# Editing an antibody Fv against adenylate kinase

The target was adenylate kinase from Verrucomicrobiota: MNQLRSLNIEHVSLAELIRQEISRGSSLGSTVERTLRQESLLSDETSIALARRWFWSRKPDAGFALTGFPATLLQAKVFDEWLDARDENLTGVIAAADSSESLVEHYRTLGLLLEGEALSAA

The starting antibody Fv was: VH: QVQLVQSGAEVKKPGASVKVSCKASGYTFGLPYIHWVRQAPGQGLEWMGRINLKTGKIKYAPRLQDRVTMTRDTSTSTVYMELSSLRSEDTAVYYCARRGGGAGFMEYWGQGTTVTVSS VL: DVVMTQSPLSLPVTLGQPASISCKSSQSLEDEYRERRLNWFQQRPGQSPRRLIYEASNRDSGVPDRFSGSGSGTDFTLKISRVEAEDVGVYYCMQRWQFPLTFGQGTRLEIK

Structure prediction before any mutation:
């Protein structure tokens, strides 16, 4: 029973959501594809749109591990609102090395920031 | 198995306060919110608010926010709802409820706590 | 506040016949991204409420397939294809679009 609940976690990345949206052939997918070919960064609006479809279509009985989103404080506050609307709470957050100070502090203030990432020396 | 077990029935006089407890057990991964809903005799259901058992974050129904206080004790997995300045119209069965692992609210309900306010 | 209006408030039904309960909200319970934020509950005499349907049309585990939910926007319906004796009770819709969460007034289903 406990093992089944542990294994019932959906692993999702923003990169995967991008690939799915491009292959779907949507107008959002075309916009993202063009932006990436121009080596430009995705806007907050675009990143939120990509994550929103996944978030609200999530299977009812699964937890999740999400990477690549949120990447900015604005994205994090939008994500907070979605979680609140579903009576959900994050278990923890691992910040990427290039995360903004404001984003890291947001999750630290909420008591969600996990520390002690393993770093490889190359 | 998820269970919500509530404290026993209460009889109170107008002007008093009542505090009802709800102890949660079973699976609660990532889903720590407990809701309170009451039902006056022969009437429908009224949402009173919710509290996060892990963090204590709260949202109250605006109609009740001046009289309701929700607290929790993480060490016993118990939440409390206190209603002050009781009136006869507060006579009701008080339920706690929480969502399960799926989308949607209030999959699991406590057995209810009857609060009677009479002189 | 989102107002939820149920009809009928009293529903006498002959055993084996269908029953239909309407629930209307004062504003849409969906948008481009958030699907129908509406749940249905059953309360049998003397018992706590039990969730039957979530997100307007998804049956909870253990709910018989004679129960079905449908609707969109502001208009939602709970149907029982063939009413059985154990279906007696009060049925509530609840919106979870925004706080405060609000219920319909309830529909009392009885066998006549």
């Amino acid at each position: 029973m406990n093992q089944l609940r542990s294994l019932n976690i959906e692993h999702v990345s923003l990169a995967e959501l991008i690939r799915q949206e491009i292959s779907r052939g949507s107008s959002l997918g075309s916009t993202v594809e063009r932006t990436l070919r121009q080596e430009s960064l995705l806007s907050d609006e675009t990143s939120i749109a990509l994550a929103r479809r996944w978030f609200w279509s999530r299977k009812p009985d699964a937890g999740f591990a999400l990477t690549g989103f949120p990447a900015t404080l604005l994205q994090a506050k939008v994500f907070d609102e979605w979680l609140d609307a579903r009576d959900e709470n994050l278990t923890g957050v691992i910040a990427a090395a290039d995360s903004s100070e404001s984003l890291v502090e947001h999750y630290r203030t909420l008591g969600l920031l996990l520390e002690g990432e393993a770093l490889s020396a190359a | 198995q998820v269970q919500l077990v509530q404290s026993g029935a209460e009889v109170k006089k107008p002007g008093a306060s009542v505090k009802v407890s709800c102890k949660a057990s079973g699976y609660t991964f990532g889903l720590p919110y407990i809701h309170w809903v009451r039902q006056a005799p022969g009437q429908g259901l009224e949402w009173m608010g919710r509290i996060n058992l892990k963090t204590g974050k709260i949202k109250y129904a605006p109609r009740l926010q001046d009289r309701v206080t929700m607290t929790r004790d993480t060490s016993t997995s118990t939440v409390y709802m206190e209603l002050s300045s009781l009136r006869s119209e507060d006579t009701a069965v008080y339920y706690c409820a929480r969502r399960g692992g799926g989308a949607g609210f209030m999959e699991y309900w406590g057995q209810g706590t009857t609060v009677t306010v009479s002189s | 506040d989102v107002v939820m209006t149920q009809s009928p408030l009293s529903l006498p039904v002959t055993l084996g016949q269908p029953a239909s309960i309407s629930c209307k909200s004062s504003q849409s319970l969906e948008d481009e991204y958030r699907e129908r934020r509406l749940n249905w509950f059953q309360q049998r005499p003397g018992q706590s409420p039990r969730r039957l349907i979530y997100e307007a049309s998804n049956r909870d585990s253990g709910v018989p397939d004679r129960f079905s939910g449908s609707g969109s926007g502001t208009d939602f319906t709970l149907k029982i294809s063939r009413v059985e004796a154990e279906d007696v009770g009060v049925y509530y819709c609840m919106q979870r679009w925004q706080f405060p969460l609000t219920f319909g007034q309830g529909t009392r289903l009885e066998i006549k």

The site centered on an acidic stretch of the target, where helical D84, A85 and R86 led into loop residues D87, E88 and N89. The heavy chain covered this stretch, the light chain met target R52 and W56 on another helix, and both reached target P60. Residues are numbered sequentially along each chain, not by an antibody convention. All structures and effects on binding were computed, not measured.

1. Adding heavy-chain H35R and F105K to the starting design was predicted to weaken binding. Heavy-chain H35 had hydrogen-bonded to target D87, while F105 had rested against target A85, R86 and D87. The variant could not be placed reliably, so its contacts were unknown, but extra positive charge was evidently not enough to suit this acidic stretch.

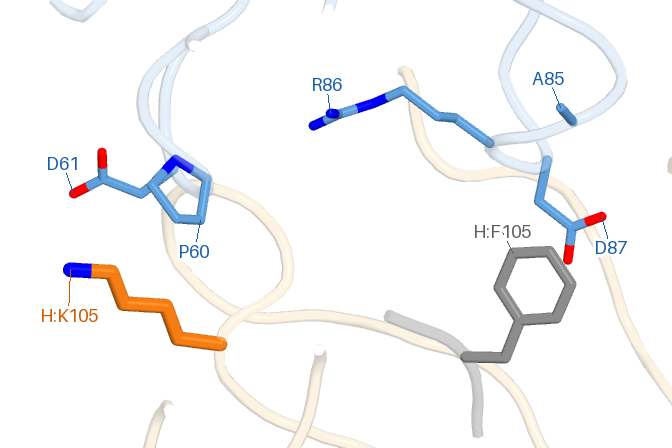
Heavy-chain F105K is overlaid on the earlier design's pose near target A85, R86 and D87, with the old side chain gray, the new one orange and target residues blue. Throughout, dashed lines are the polar contacts of just the one model drawn; the description keeps to bonds found in a majority of the models.

2. For the variant with heavy-chain L31E and light-chain Y54F, predicted affinity fell relative to the start. The leucine had lain against target E88 and the tyrosine against target P60. No dependable pose emerged. Repulsion between the new glutamate and target E88 was plausible, though the lost tyrosine hydroxyl may also have mattered.

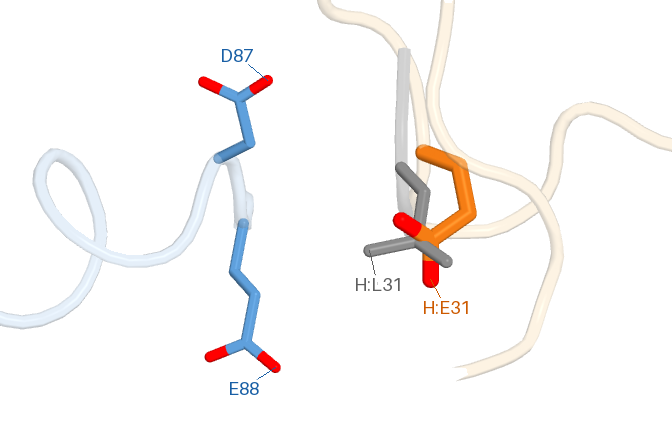
Heavy-chain L31E is shown with target D87 and E88.

3. Introducing heavy-chain N52Y lowered the modelled affinity. This CDR-H2 asparagine had only grazed target N89, and the variant's placement was uncertain. A large aromatic ring may not have fitted so close to the target loop.

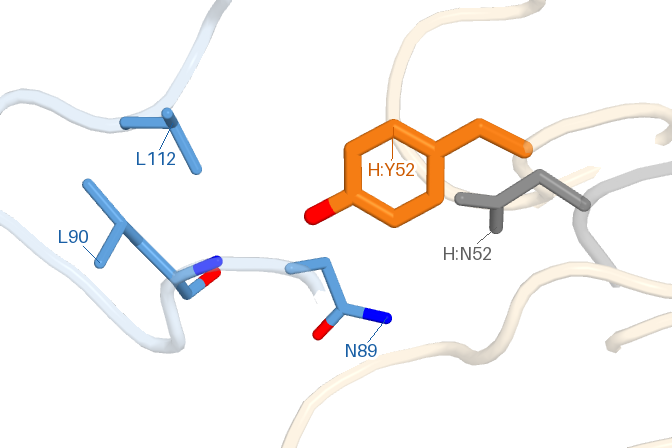
Heavy-chain N52Y is shown with target N89, L90 and L112.

4. Together, heavy-chain F105E and light-chain R34K decreased the computed affinity. The arginine had leaned on target W56, and neither replacement could be located with confidence. Lysine preserved the charge, whereas glutamate put an acid where a ring had met target D87. That made F105E the likelier cause, although the pair did not isolate it.

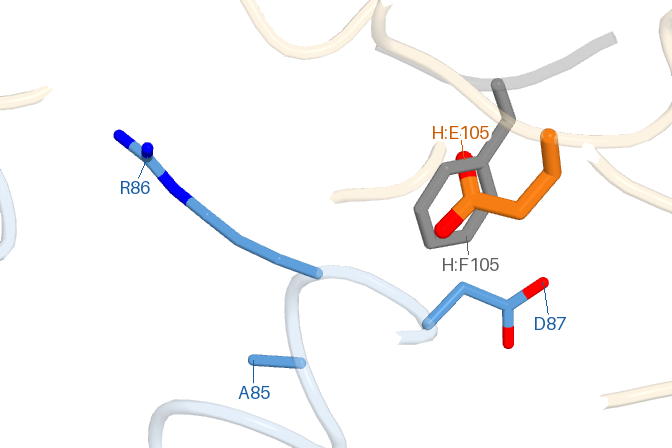
Heavy-chain F105E appears beside target A85, R86 and D87.

5. Judged against the best design so far, still the start, heavy-chain Y27D and G101W conferred about the same predicted binding. Position 27 made no lasting target contact in either form. The CDR-H3 glycine had brushed target P60 and D61, while the tryptophan settled against target S6. The new contact brought no evident net benefit, and neither edit was kept.

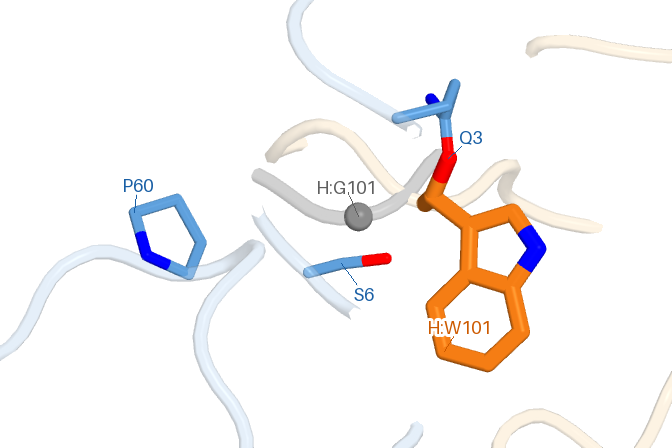
Heavy-chain G101W appears with target Q3, S6 and P60.

6. Adding heavy-chain Y27I and L31D was expected to make binding weaker. The tyrosine had lacked a steady partner, and the variant had no trustworthy pose. Both acids tried at heavy-chain position 31 had now accompanied a decline, consistent with repulsion from target E88, though each came with another edit.

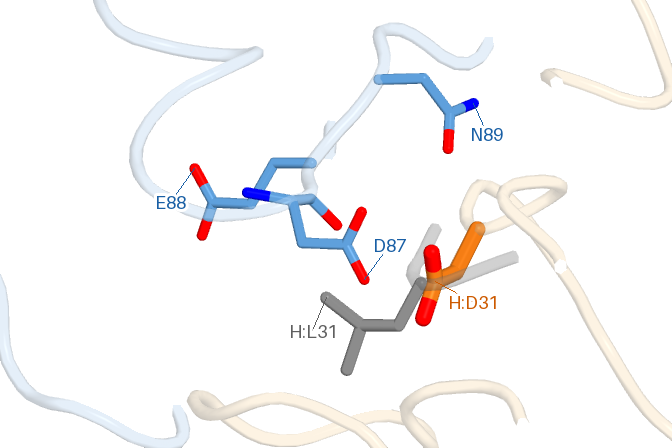
Heavy-chain L31D is shown with target D87, E88 and N89.

7. For the heavy-chain R99Y variant, computed affinity fell. This CDR-H3 arginine had formed a salt bridge with target E88, pressed against D87 and hydrogen-bonded to the backbone of R86, despite that residue's like charge. Where the tyrosine sat was unresolved, but a neutral ring could not replace the salt bridge, which probably contributed.

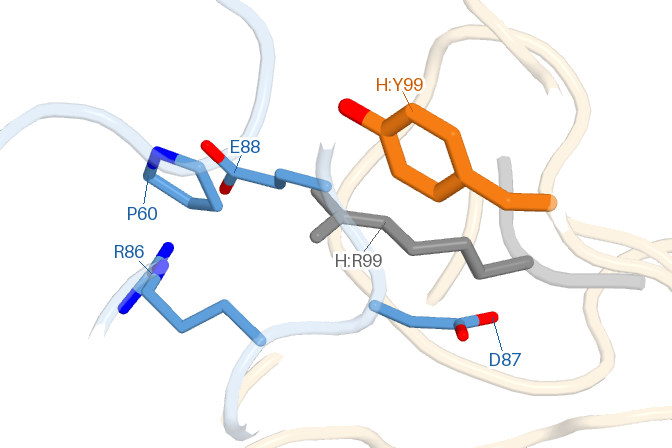
Heavy-chain R99Y appears among target P60, R86, D87 and E88.

8. Introducing heavy-chain H35R alone lowered the predicted affinity. This edit from variant 1 was thus unfavorable even without F105K. With no reliable pose, the reason remained an inference: compact histidine could hydrogen-bond to target D87 in a space perhaps too tight for arginine.

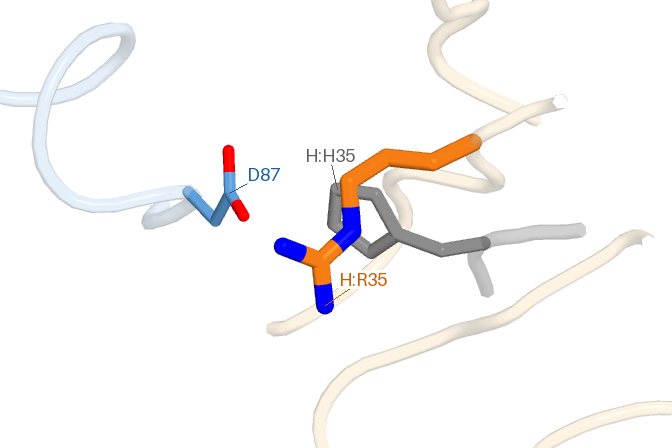
Heavy-chain H35R is shown beside target D87.

9. Within the light chain, R37A increased the modelled affinity. This CDR-L1 arginine had touched target W56 but also lay near the positive target R86. Alanine made no steady contact, so relief from repulsion may have outweighed the lost packing. Heavy-chain R99 also lost its close approach to target R86 and its packing against E88. This variant became the best design so far.

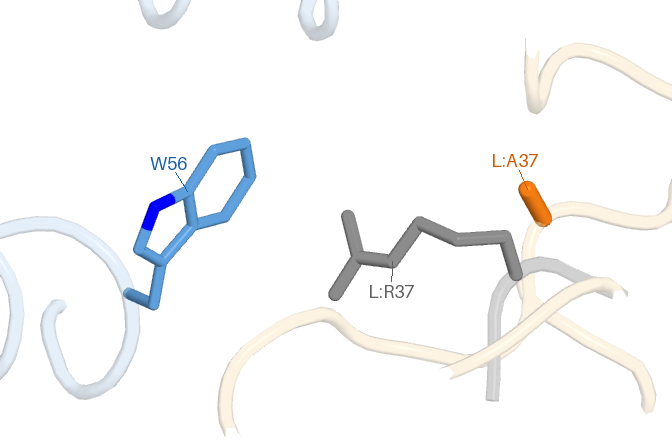
Light-chain R37A is shown beside target W56.

10. Judged against that design, heavy-chain T55I and light-chain R96Y conferred improved predicted binding. Isoleucine, like threonine, only skimmed target N89 and L110. The tyrosine gave up the arginine's hydrogen bond to the backbone of target A85, and heavy-chain R99 again approached target R86. These contacts did not explain the gain. Both edits were carried forward.

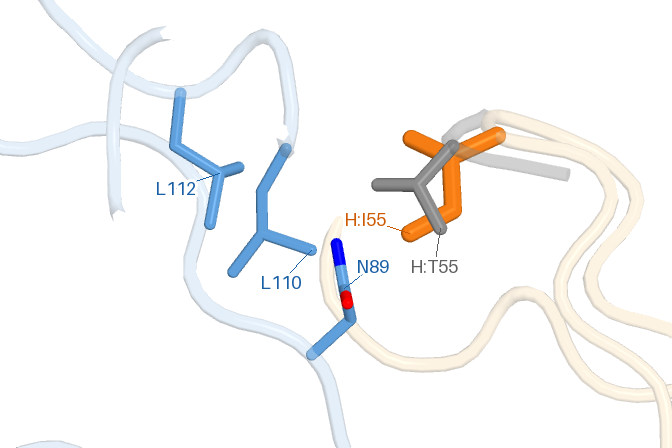
Heavy-chain T55I appears with target N89, L110 and L112.

11. Adding heavy-chain A103V and light-chain R34K was predicted to loosen binding. Valine still met target P60, and lysine still met target W56, leaving no clear cause. R34K had now appeared in two unfavorable pairs, but never alone. Both edits were dropped.

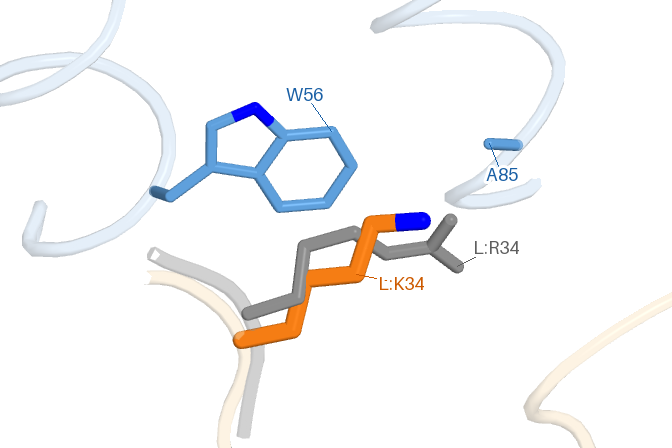
Light-chain R34K appears with target W56 and A85.

12. For the variant with heavy-chain Y33K and I55L, expected affinity stayed about level. Lysine kept the tyrosine's contact with target D87, adding a salt bridge to D84 and a hydrogen bond to the E88 backbone, while leucine reached target L112. However, heavy-chain R50 and K57 lost their salt bridges to target D87 and D84, respectively. Gains and losses may have cancelled, and neither edit was retained.

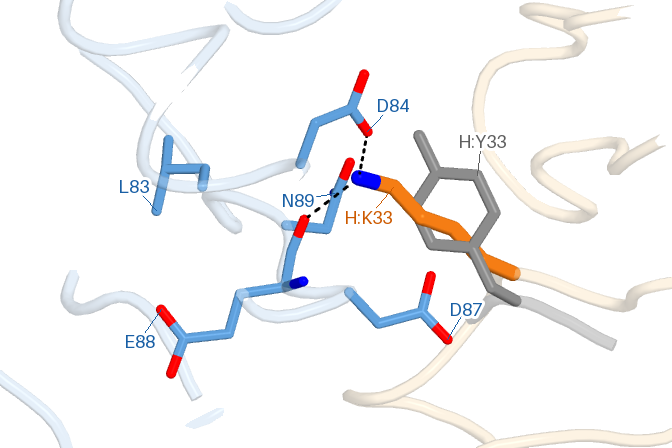
Heavy-chain Y33K is shown with target D84, D87 and E88.

13. Introducing heavy-chain P32M and K54S raised the computed affinity. Proline had rested against target N89, whereas methionine hydrogen-bonded to it through its backbone, perhaps using the amide hydrogen that proline lacks. Serine replaced the lysine's glancing contacts with another hydrogen bond to target N89, and heavy-chain N52 also closed against that residue. A better fit around this asparagine probably helped, though neither edit could be credited alone. Both joined the best design so far.

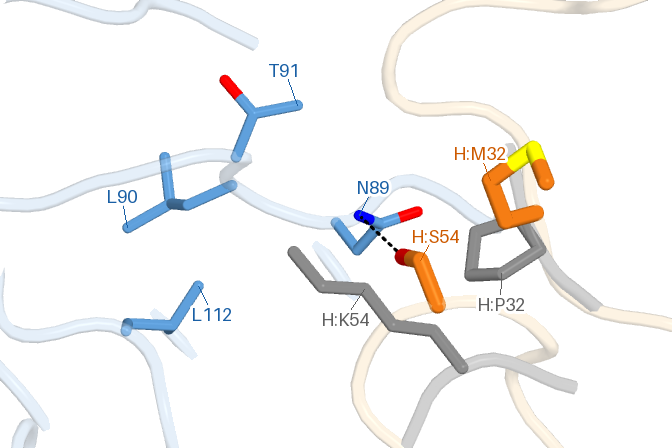
Heavy-chain P32M and K54S appear with target N89, L90, T91 and L112.

14. Together, heavy-chain R50S and light-chain Y96V sharply decreased the predicted affinity. The CDR-H2 arginine had formed salt bridges with target D84 and D87, and serine reached neither. Valine, like tyrosine, scarcely met target A85. Heavy-chain K59 picked up a salt bridge to target D84, but heavy-chain G30 lost its backbone hydrogen bond to target N89. Removing the arginine was the likeliest cause, and the pair was discarded.

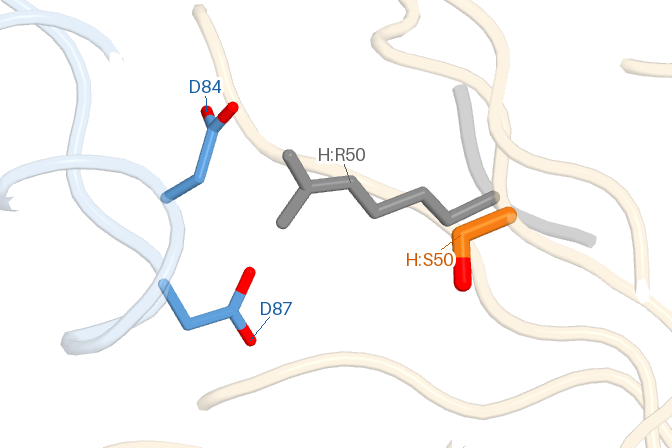
Heavy-chain R50S is shown with target D84 and D87.

15. Judged against the best design so far, heavy-chain F29P and F105L conferred essentially no change in modelled binding. Proline traded the ring's contacts with target S6, T91 and A122 for one with R5. Leucine held on to target D87 but not A85 or R86. Unlike the charged replacements, a smaller hydrophobic residue seemed tolerable at heavy-chain position 105. Neither edit was kept.

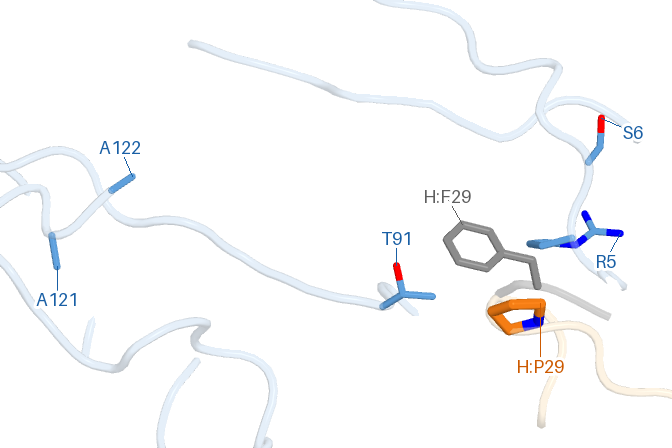
Heavy-chain F29P appears among target R5, S6, T91 and A122.

16. Adding heavy-chain M32Q and light-chain F99Y was expected to weaken binding. Glutamine preserved the backbone hydrogen bond to target N89, and tyrosine exchanged packing against target D84 for a hydrogen bond to its backbone. Heavy-chain G101 gained a backbone hydrogen bond with target D61, but heavy-chain S54 and R99 lost their hydrogen bonds to target N89 and P60, respectively. Those losses may have outweighed the new bonds, and the edits were set aside.

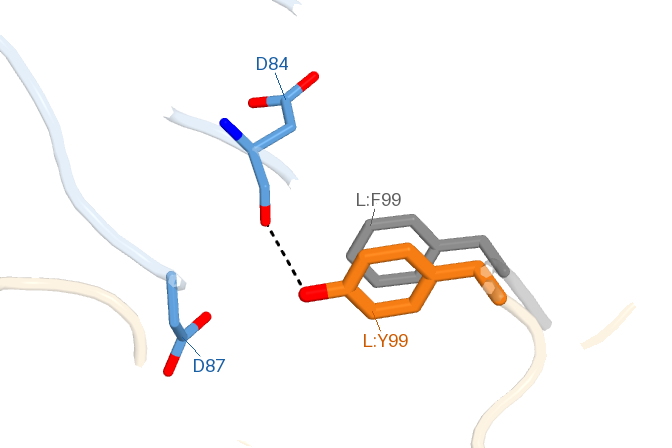
Light-chain F99Y is shown with target D84 and D87.

The best design overall was variant 13, carrying heavy-chain P32M, K54S and T55I with light-chain R37A and R96Y. Its predicted binding was far better than the start's, and its interface was modelled with moderate confidence.

Its sequence was: VH: QVQLVQSGAEVKKPGASVKVSCKASGYTFGLMYIHWVRQAPGQGLEWMGRINLSIGKIKYAPRLQDRVTMTRDTSTSTVYMELSSLRSEDTAVYYCARRGGGAGFMEYWGQGTTVTVSS VL: DVVMTQSPLSLPVTLGQPASISCKSSQSLEDEYRERALNWFQQRPGQSPRRLIYEASNRDSGVPDRFSGSGSGTDFTLKISRVEAEDVGVYYCMQYWQFPLTFGQGTRLEIK

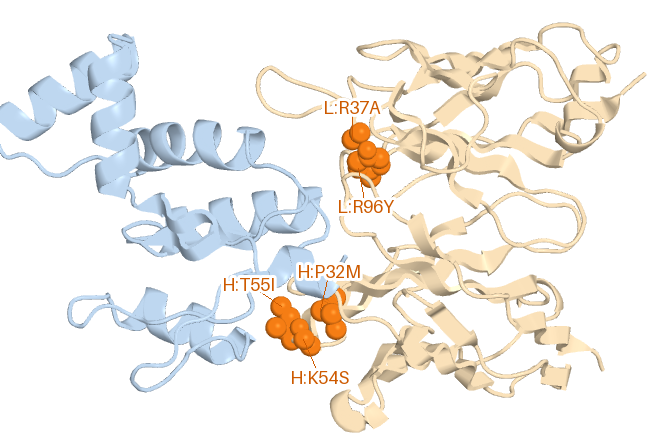
The final complex is shown with the target pale blue, the binder pale orange and side chains that differ from the start as orange spheres.

For this target, the predictions favored well-placed partners for the acids D84, D87 and E88: arginines at heavy-chain positions 50 and 99, and a compact histidine at 35. Beside them, heavy-chain positions 31 and 105 appeared to suit hydrophobic side chains. Around target N89, the favored arrangement combined backbone hydrogen bonds from heavy-chain G30 and M32 with the small polar side chains of N52 and S54. Light-chain Y33 and R34 covered target W56, while small, neutral alanine was preferred at light-chain position 37.

The predictions argued against arginine at that light-chain position, near target R86, and against bulkier residues at heavy-chain positions 35 and 52. On the less certain evidence of paired edits, they also disfavored acids at heavy-chain position 31, either charge at 105, and losing the arginine at 50.